# Designing a nanobody against the B5 domain of phenylalanine–tRNA ligase

Our target is the B5 domain of the phenylalanine–tRNA ligase beta subunit from *Nitrobacter winogradskyi*.

Target sequence: PEDRVIDFPLSEIKRLAAIDVPLVEVRRILGHLGFMVAGSGPVVKVAIPTWRTDVQGKADLVEEIVRIVGVDKVPM

Starting nanobody, numbered sequentially along the chain: EVKLVESGGGLVQPGGSLRLSCAASGSGVTITIMGWYRQTPGKQRDLVADISIGGSIAYGDSVKGRFTISRDNTKNTVYLQMNSLKPEDTAVYYCYGVSEYDRAYWGQGTQVTVSS

Every structure and binding effect here comes from computation, not from measurement.

## 1. p.Asp102Gln

We begin in CDR3 with p.Asp102Gln, which is predicted to bind more tightly than the starting nanobody. The aspartate forms a salt bridge with target Lys45, but sits near another negative charge, target Asp7. Neutral glutamine hydrogen-bonds to both, keeping the packing and backbone hydrogen bond with target Val5. Relieving the repulsion probably outweighs losing the salt bridge and a hydrogen bond between binder Gln44 and target His32. This mutant becomes the current lead.

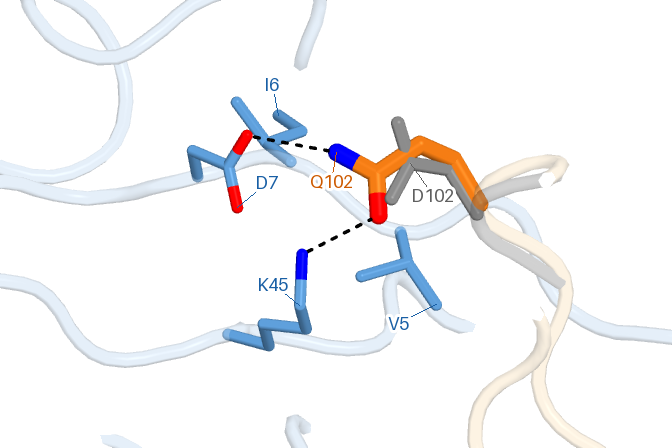
Here is p.Asp102Gln, with the old side chain gray, the new one orange, and target Val5, Ile6, Asp7 and Lys45 blue. In every panel, a dashed line is a polar contact in that particular model; only those that persist from model to model count as bonds in the text.

## 2. p.Ser56His

The p.Ser56His substitution, in CDR2, is neutral for predicted affinity. Neither serine nor the larger histidine makes lasting contact with the target, so we keep serine.

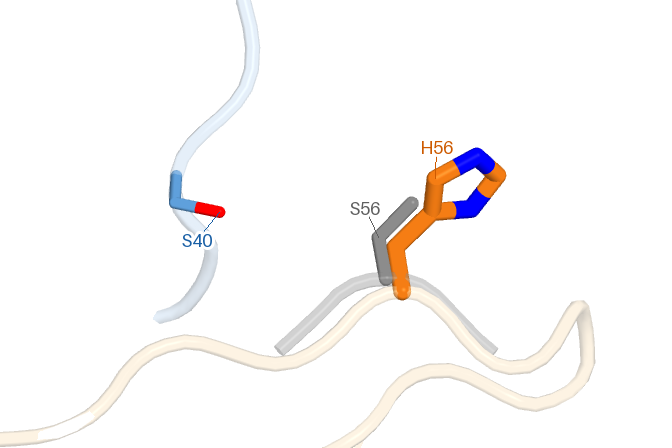
This is p.Ser56His, with target Ser40.

## 3. p.Arg103Ala

Set p.Arg103Ala against the current lead, and its computed binding is indistinguishable. This CDR3 arginine lies against target Glu2 and Arg4, while alanine reaches only Glu2. The long, charged side chain apparently adds little, but with nothing gained, it stays.

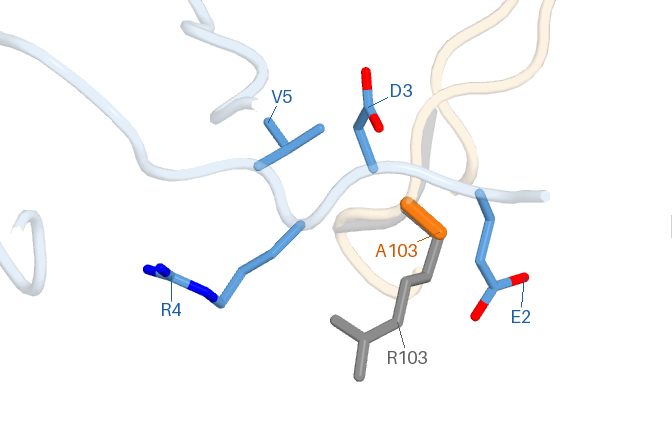
We see p.Arg103Ala with target Glu2 through Val5.

## 4. p.Ile33Ser

The model says p.Ile33Ser greatly weakens the interface. From CDR1, isoleucine rests against target Ala38 and Lys45, whereas small, polar serine holds no consistent contact. The likely cost is nonpolar packing; remember that even lysine has a hydrocarbon stem to offer. We keep isoleucine.

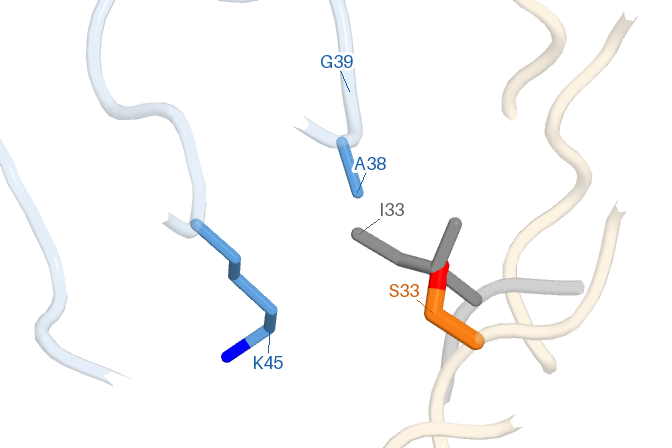
Here is p.Ile33Ser, with target Ala38, Gly39 and Lys45.

## 5. p.Arg103Lys

For p.Arg103Lys, the predicted change in binding is essentially none. Lysine preserves the positive charge and the contact with target Glu2, but gives up target Arg4, which again looks dispensable. The current lead stands.

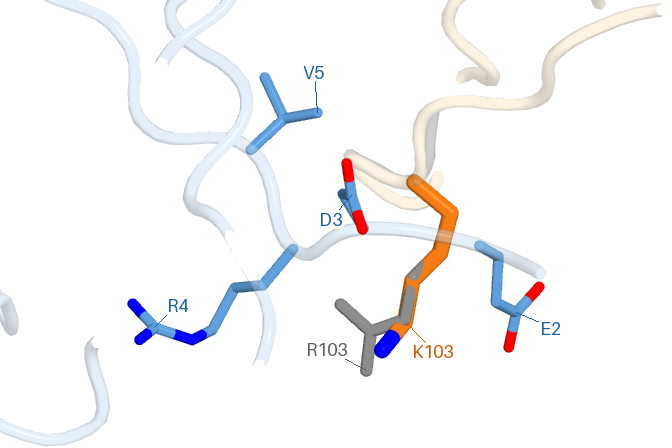
This is p.Arg103Lys, with target Glu2 through Val5.

## 6. p.Ala104Asn

Compute p.Ala104Asn against the current lead, and the outcome is strongly negative for binding. This CDR3 alanine shares a backbone hydrogen bond with target Asp3. With asparagine, the model cannot settle on a reliable arrangement, so we have no new contacts to interpret. Perhaps a larger polar group fits poorly where the backbones meet. Alanine stays.

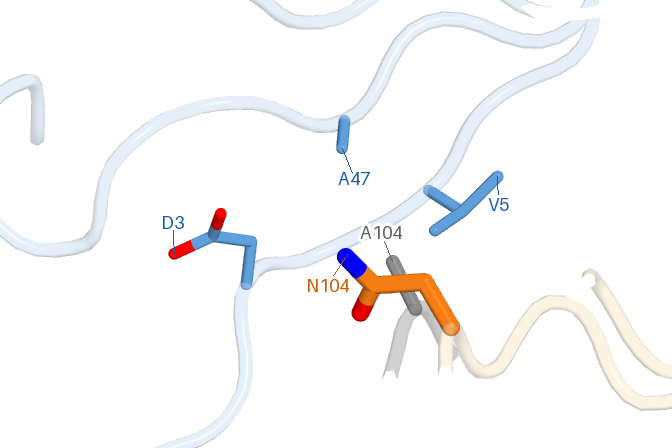
We see p.Ala104Asn with target Asp3, Val5 and Ala47.

## 7. p.Ser56Ala

As for p.Ser56Ala, it is expected to bind much like the current lead. This CDR2 position has no stable hold on the target with or without its hydroxyl, which fits what we saw with histidine. We retain serine.

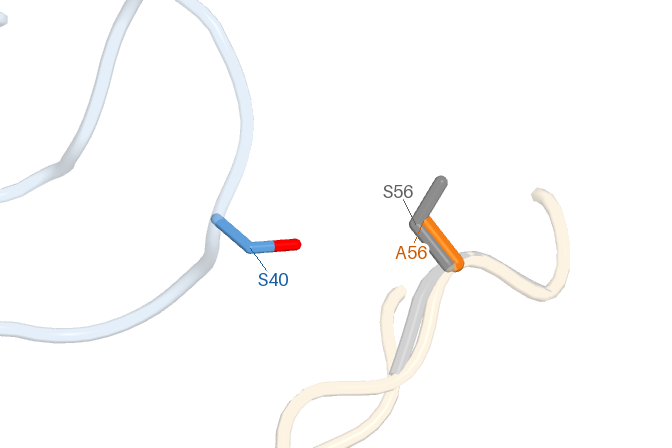
Here is p.Ser56Ala, with target Ser40.

## 8. p.Tyr105Thr

The p.Tyr105Thr substitution enhances predicted affinity. In the current lead, this CDR3 tyrosine leans against target Glu2; threonine makes a hydrogen bond to it instead. The shorter side chain plausibly puts its hydroxyl in a better place for that acidic partner. We carry Thr105 forward alongside Gln102.

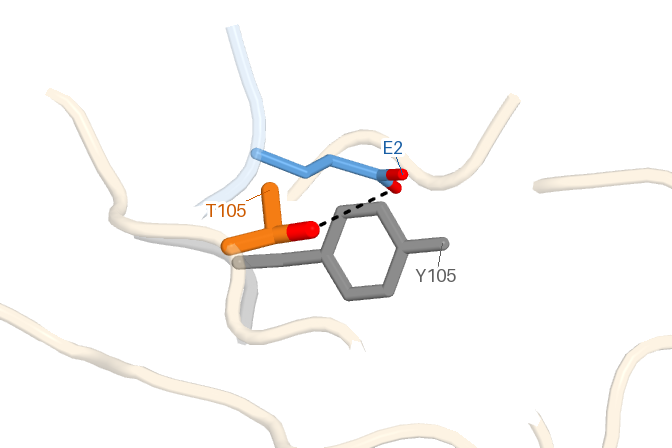
This is p.Tyr105Thr, with target Glu2.

## 9. p.Arg103Lys

Now set p.Arg103Lys against our updated lead, and the modelled binding is about the same. With binder Thr105 in place, arginine and lysine both touch only target Glu2, so they seem interchangeable. Arginine remains.

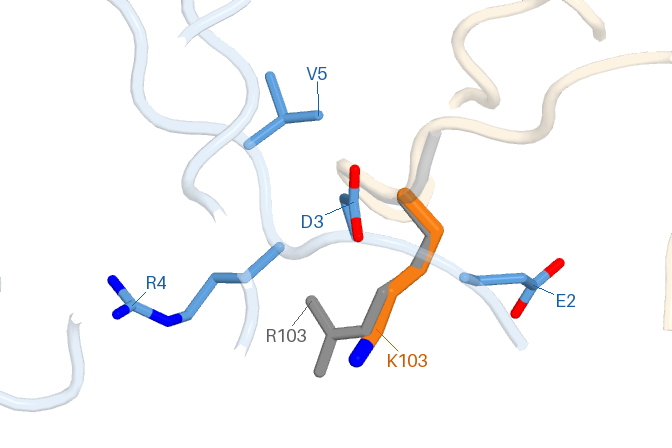
We see p.Arg103Lys with target Glu2 through Val5.

## 10. p.Val98Leu

According to the model, p.Val98Leu weakens the interface severely. This CDR3 valine sits against target Val5 and Lys45. Leucine keeps both and adds target Ala38, so the contacts alone don't explain the loss. Its extra length and different branching may strain an already snug fit. Notice that touching more of the target need not help. We keep valine.

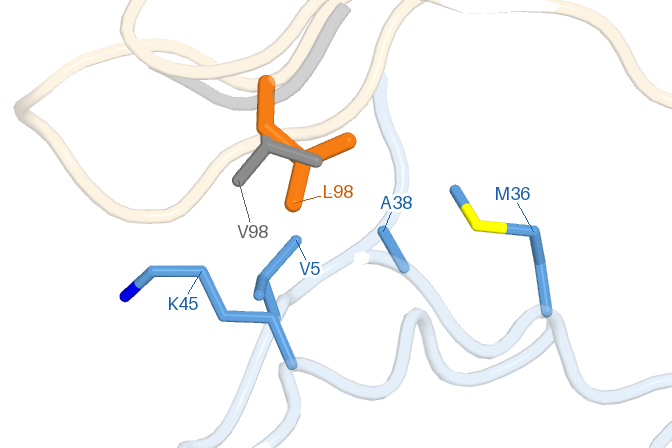
Here is p.Val98Leu, with target Val5, Met36, Ala38 and Lys45.

## 11. p.Arg103Leu

For p.Arg103Leu, the computed change in binding is negligible. Leucine meets target Glu2 as arginine does, suggesting that this contact needs no positive charge, even beside a glutamate. The current lead is unchanged.

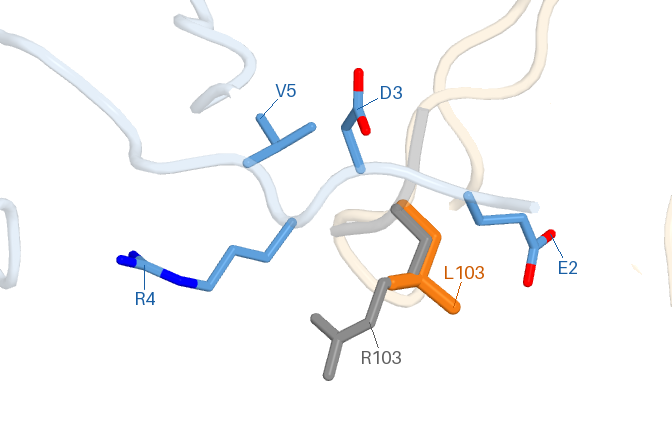
This is p.Arg103Leu, with target Glu2 through Val5.

## 12. p.Tyr96Leu

Computed against the current lead, p.Tyr96Leu comes out flat for binding. At the base of CDR3, tyrosine lies against target Met36 and Ala38, which leucine only grazes. Binder Gln44 also loses its hydrogen bond to the backbone of target Arg28 and its packing against target His32. The contacts don't tell us why these losses cost so little. Tyrosine stays.

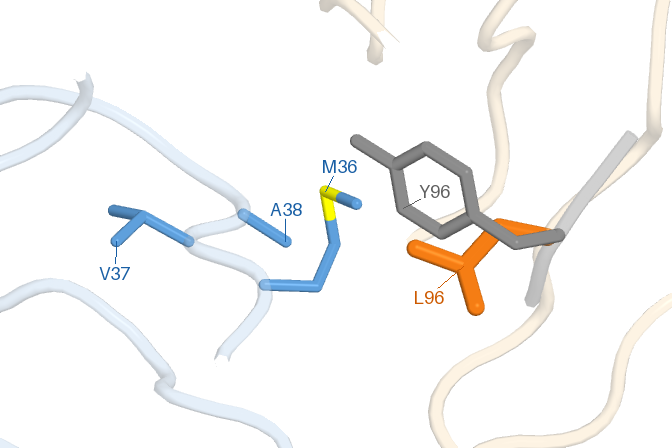
We see p.Tyr96Leu with target Met36, Val37 and Ala38.

## 13. p.Arg103Ile

Turning to p.Arg103Ile, we find it predicted to bind more loosely than the current lead. Like arginine, isoleucine touches target Glu2, but hydrogen bonds disappear elsewhere: binder Thr105 to target Glu2, and binder Gln44 to the backbone of target Arg28. Lost charge is an unlikely cause, since alanine and leucine are tolerated. Isoleucine branches right beside the backbone, and that may shift the loop. We keep arginine.

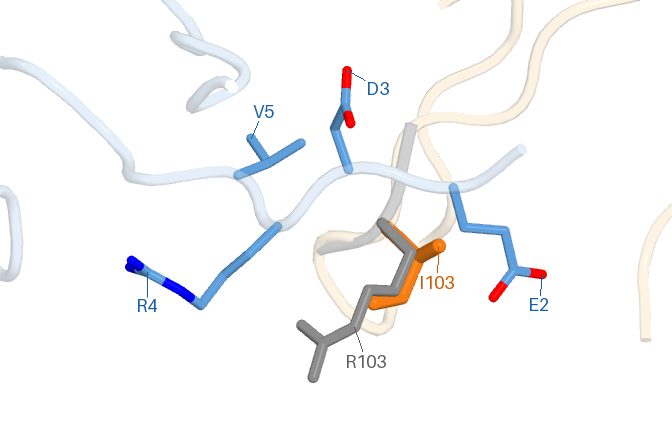
Here is p.Arg103Ile, with target Glu2 through Val5.

## 14. p.Thr105Ala

The p.Thr105Ala substitution is neutral with respect to modelled affinity. Alanine loses the hydrogen bond to target Glu2 and scarcely reaches that residue. So we should revisit our earlier explanation: threonine's advantage over tyrosine may owe more to removing a bulky ring than to making that bond. Threonine remains in the current lead.

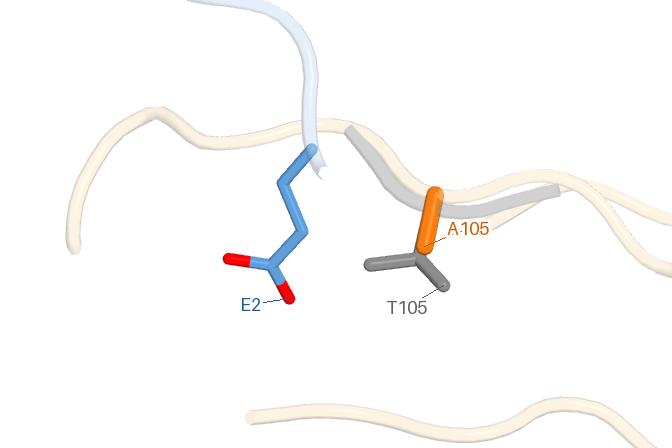
This is p.Thr105Ala, with target Glu2.

## 15. p.Gln102Tyr

Compare p.Gln102Tyr with the current lead, and predicted binding is hard to tell apart. Tyrosine keeps the backbone bond and packing with target Val5, and the hydrogen bond to target Asp7. It trades the bond to target Lys45 for packing against Asp7. This fits the idea that an uncharged hydrogen-bonding group suits the spot. We stay with glutamine.

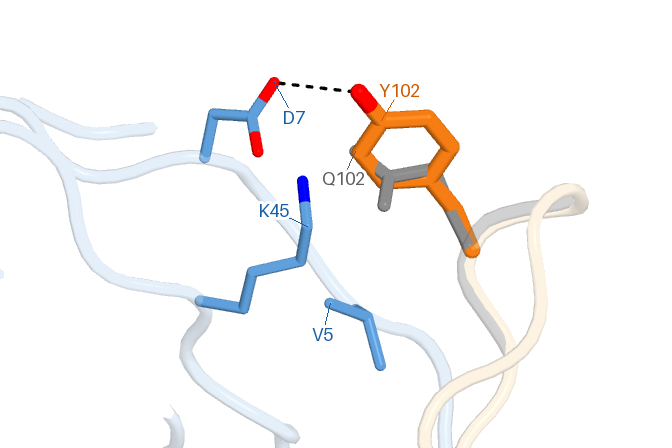
We see p.Gln102Tyr with target Val5, Asp7 and Lys45.

## 16. p.Ile57Val

The model says p.Ile57Val leaves the interface about as strong as before. In CDR2, isoleucine just brushes target Ser40, while valine hydrogen-bonds to it through its own backbone. That bond brings no evident benefit, so isoleucine stays.

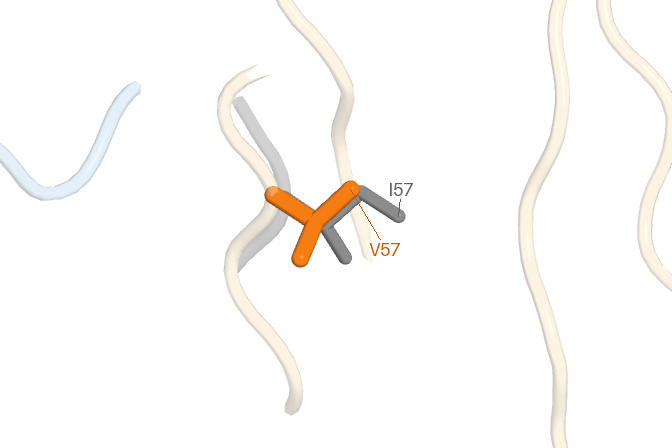
Here is p.Ile57Val, with no target residue near enough to draw.

## What this target wants

Our best design overall is p.Asp102Gln/p.Tyr105Thr. It is predicted to bind better than the starting nanobody, with moderate confidence in the modelled interface.

Final sequence: EVKLVESGGGLVQPGGSLRLSCAASGSGVTITIMGWYRQTPGKQRDLVADISIGGSIAYGDSVKGRFTISRDNTKNTVYLQMNSLKPEDTAVYYCYGVSEYQRATWGQGTQVTVSS

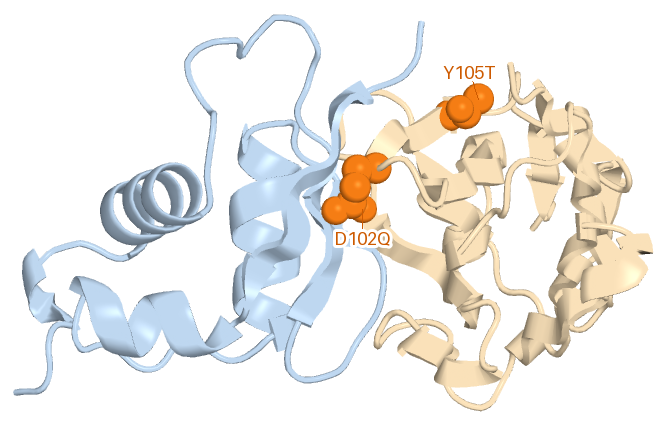
The whole final complex shows the target in pale blue, the binder in pale orange, and the p.Asp102Gln/p.Tyr105Thr side chains as orange spheres.

So what do the predictions favor? They favor a CDR3 that pairs backbone to backbone with the target, through binder positions 102 and 104 against target Val5 and Asp3. Alongside, binder Ile33 and Val98 supply nonpolar packing around target Val5, Ala38 and Lys45. Binder Tyr37, Gln44, Leu47, Asp50 and Trp106 also make contact, although no mutant tests them directly.

At binder position 102, the predictions prefer an uncharged hydrogen-bonding side chain, glutamine or tyrosine, to an acid beside target Asp7. At 105, they prefer something small, threonine or alanine, to tyrosine. Binder positions 56, 57 and 96 tolerate the substitutions tried, and 103 accepts arginine, lysine, leucine or alanine, but fares worse with isoleucine.

Above all, the predictions favor keeping the binder's Ile33, Val98 and Ala104, and avoiding a small polar serine at 33, a longer leucine at 98 or a bulkier asparagine at 104.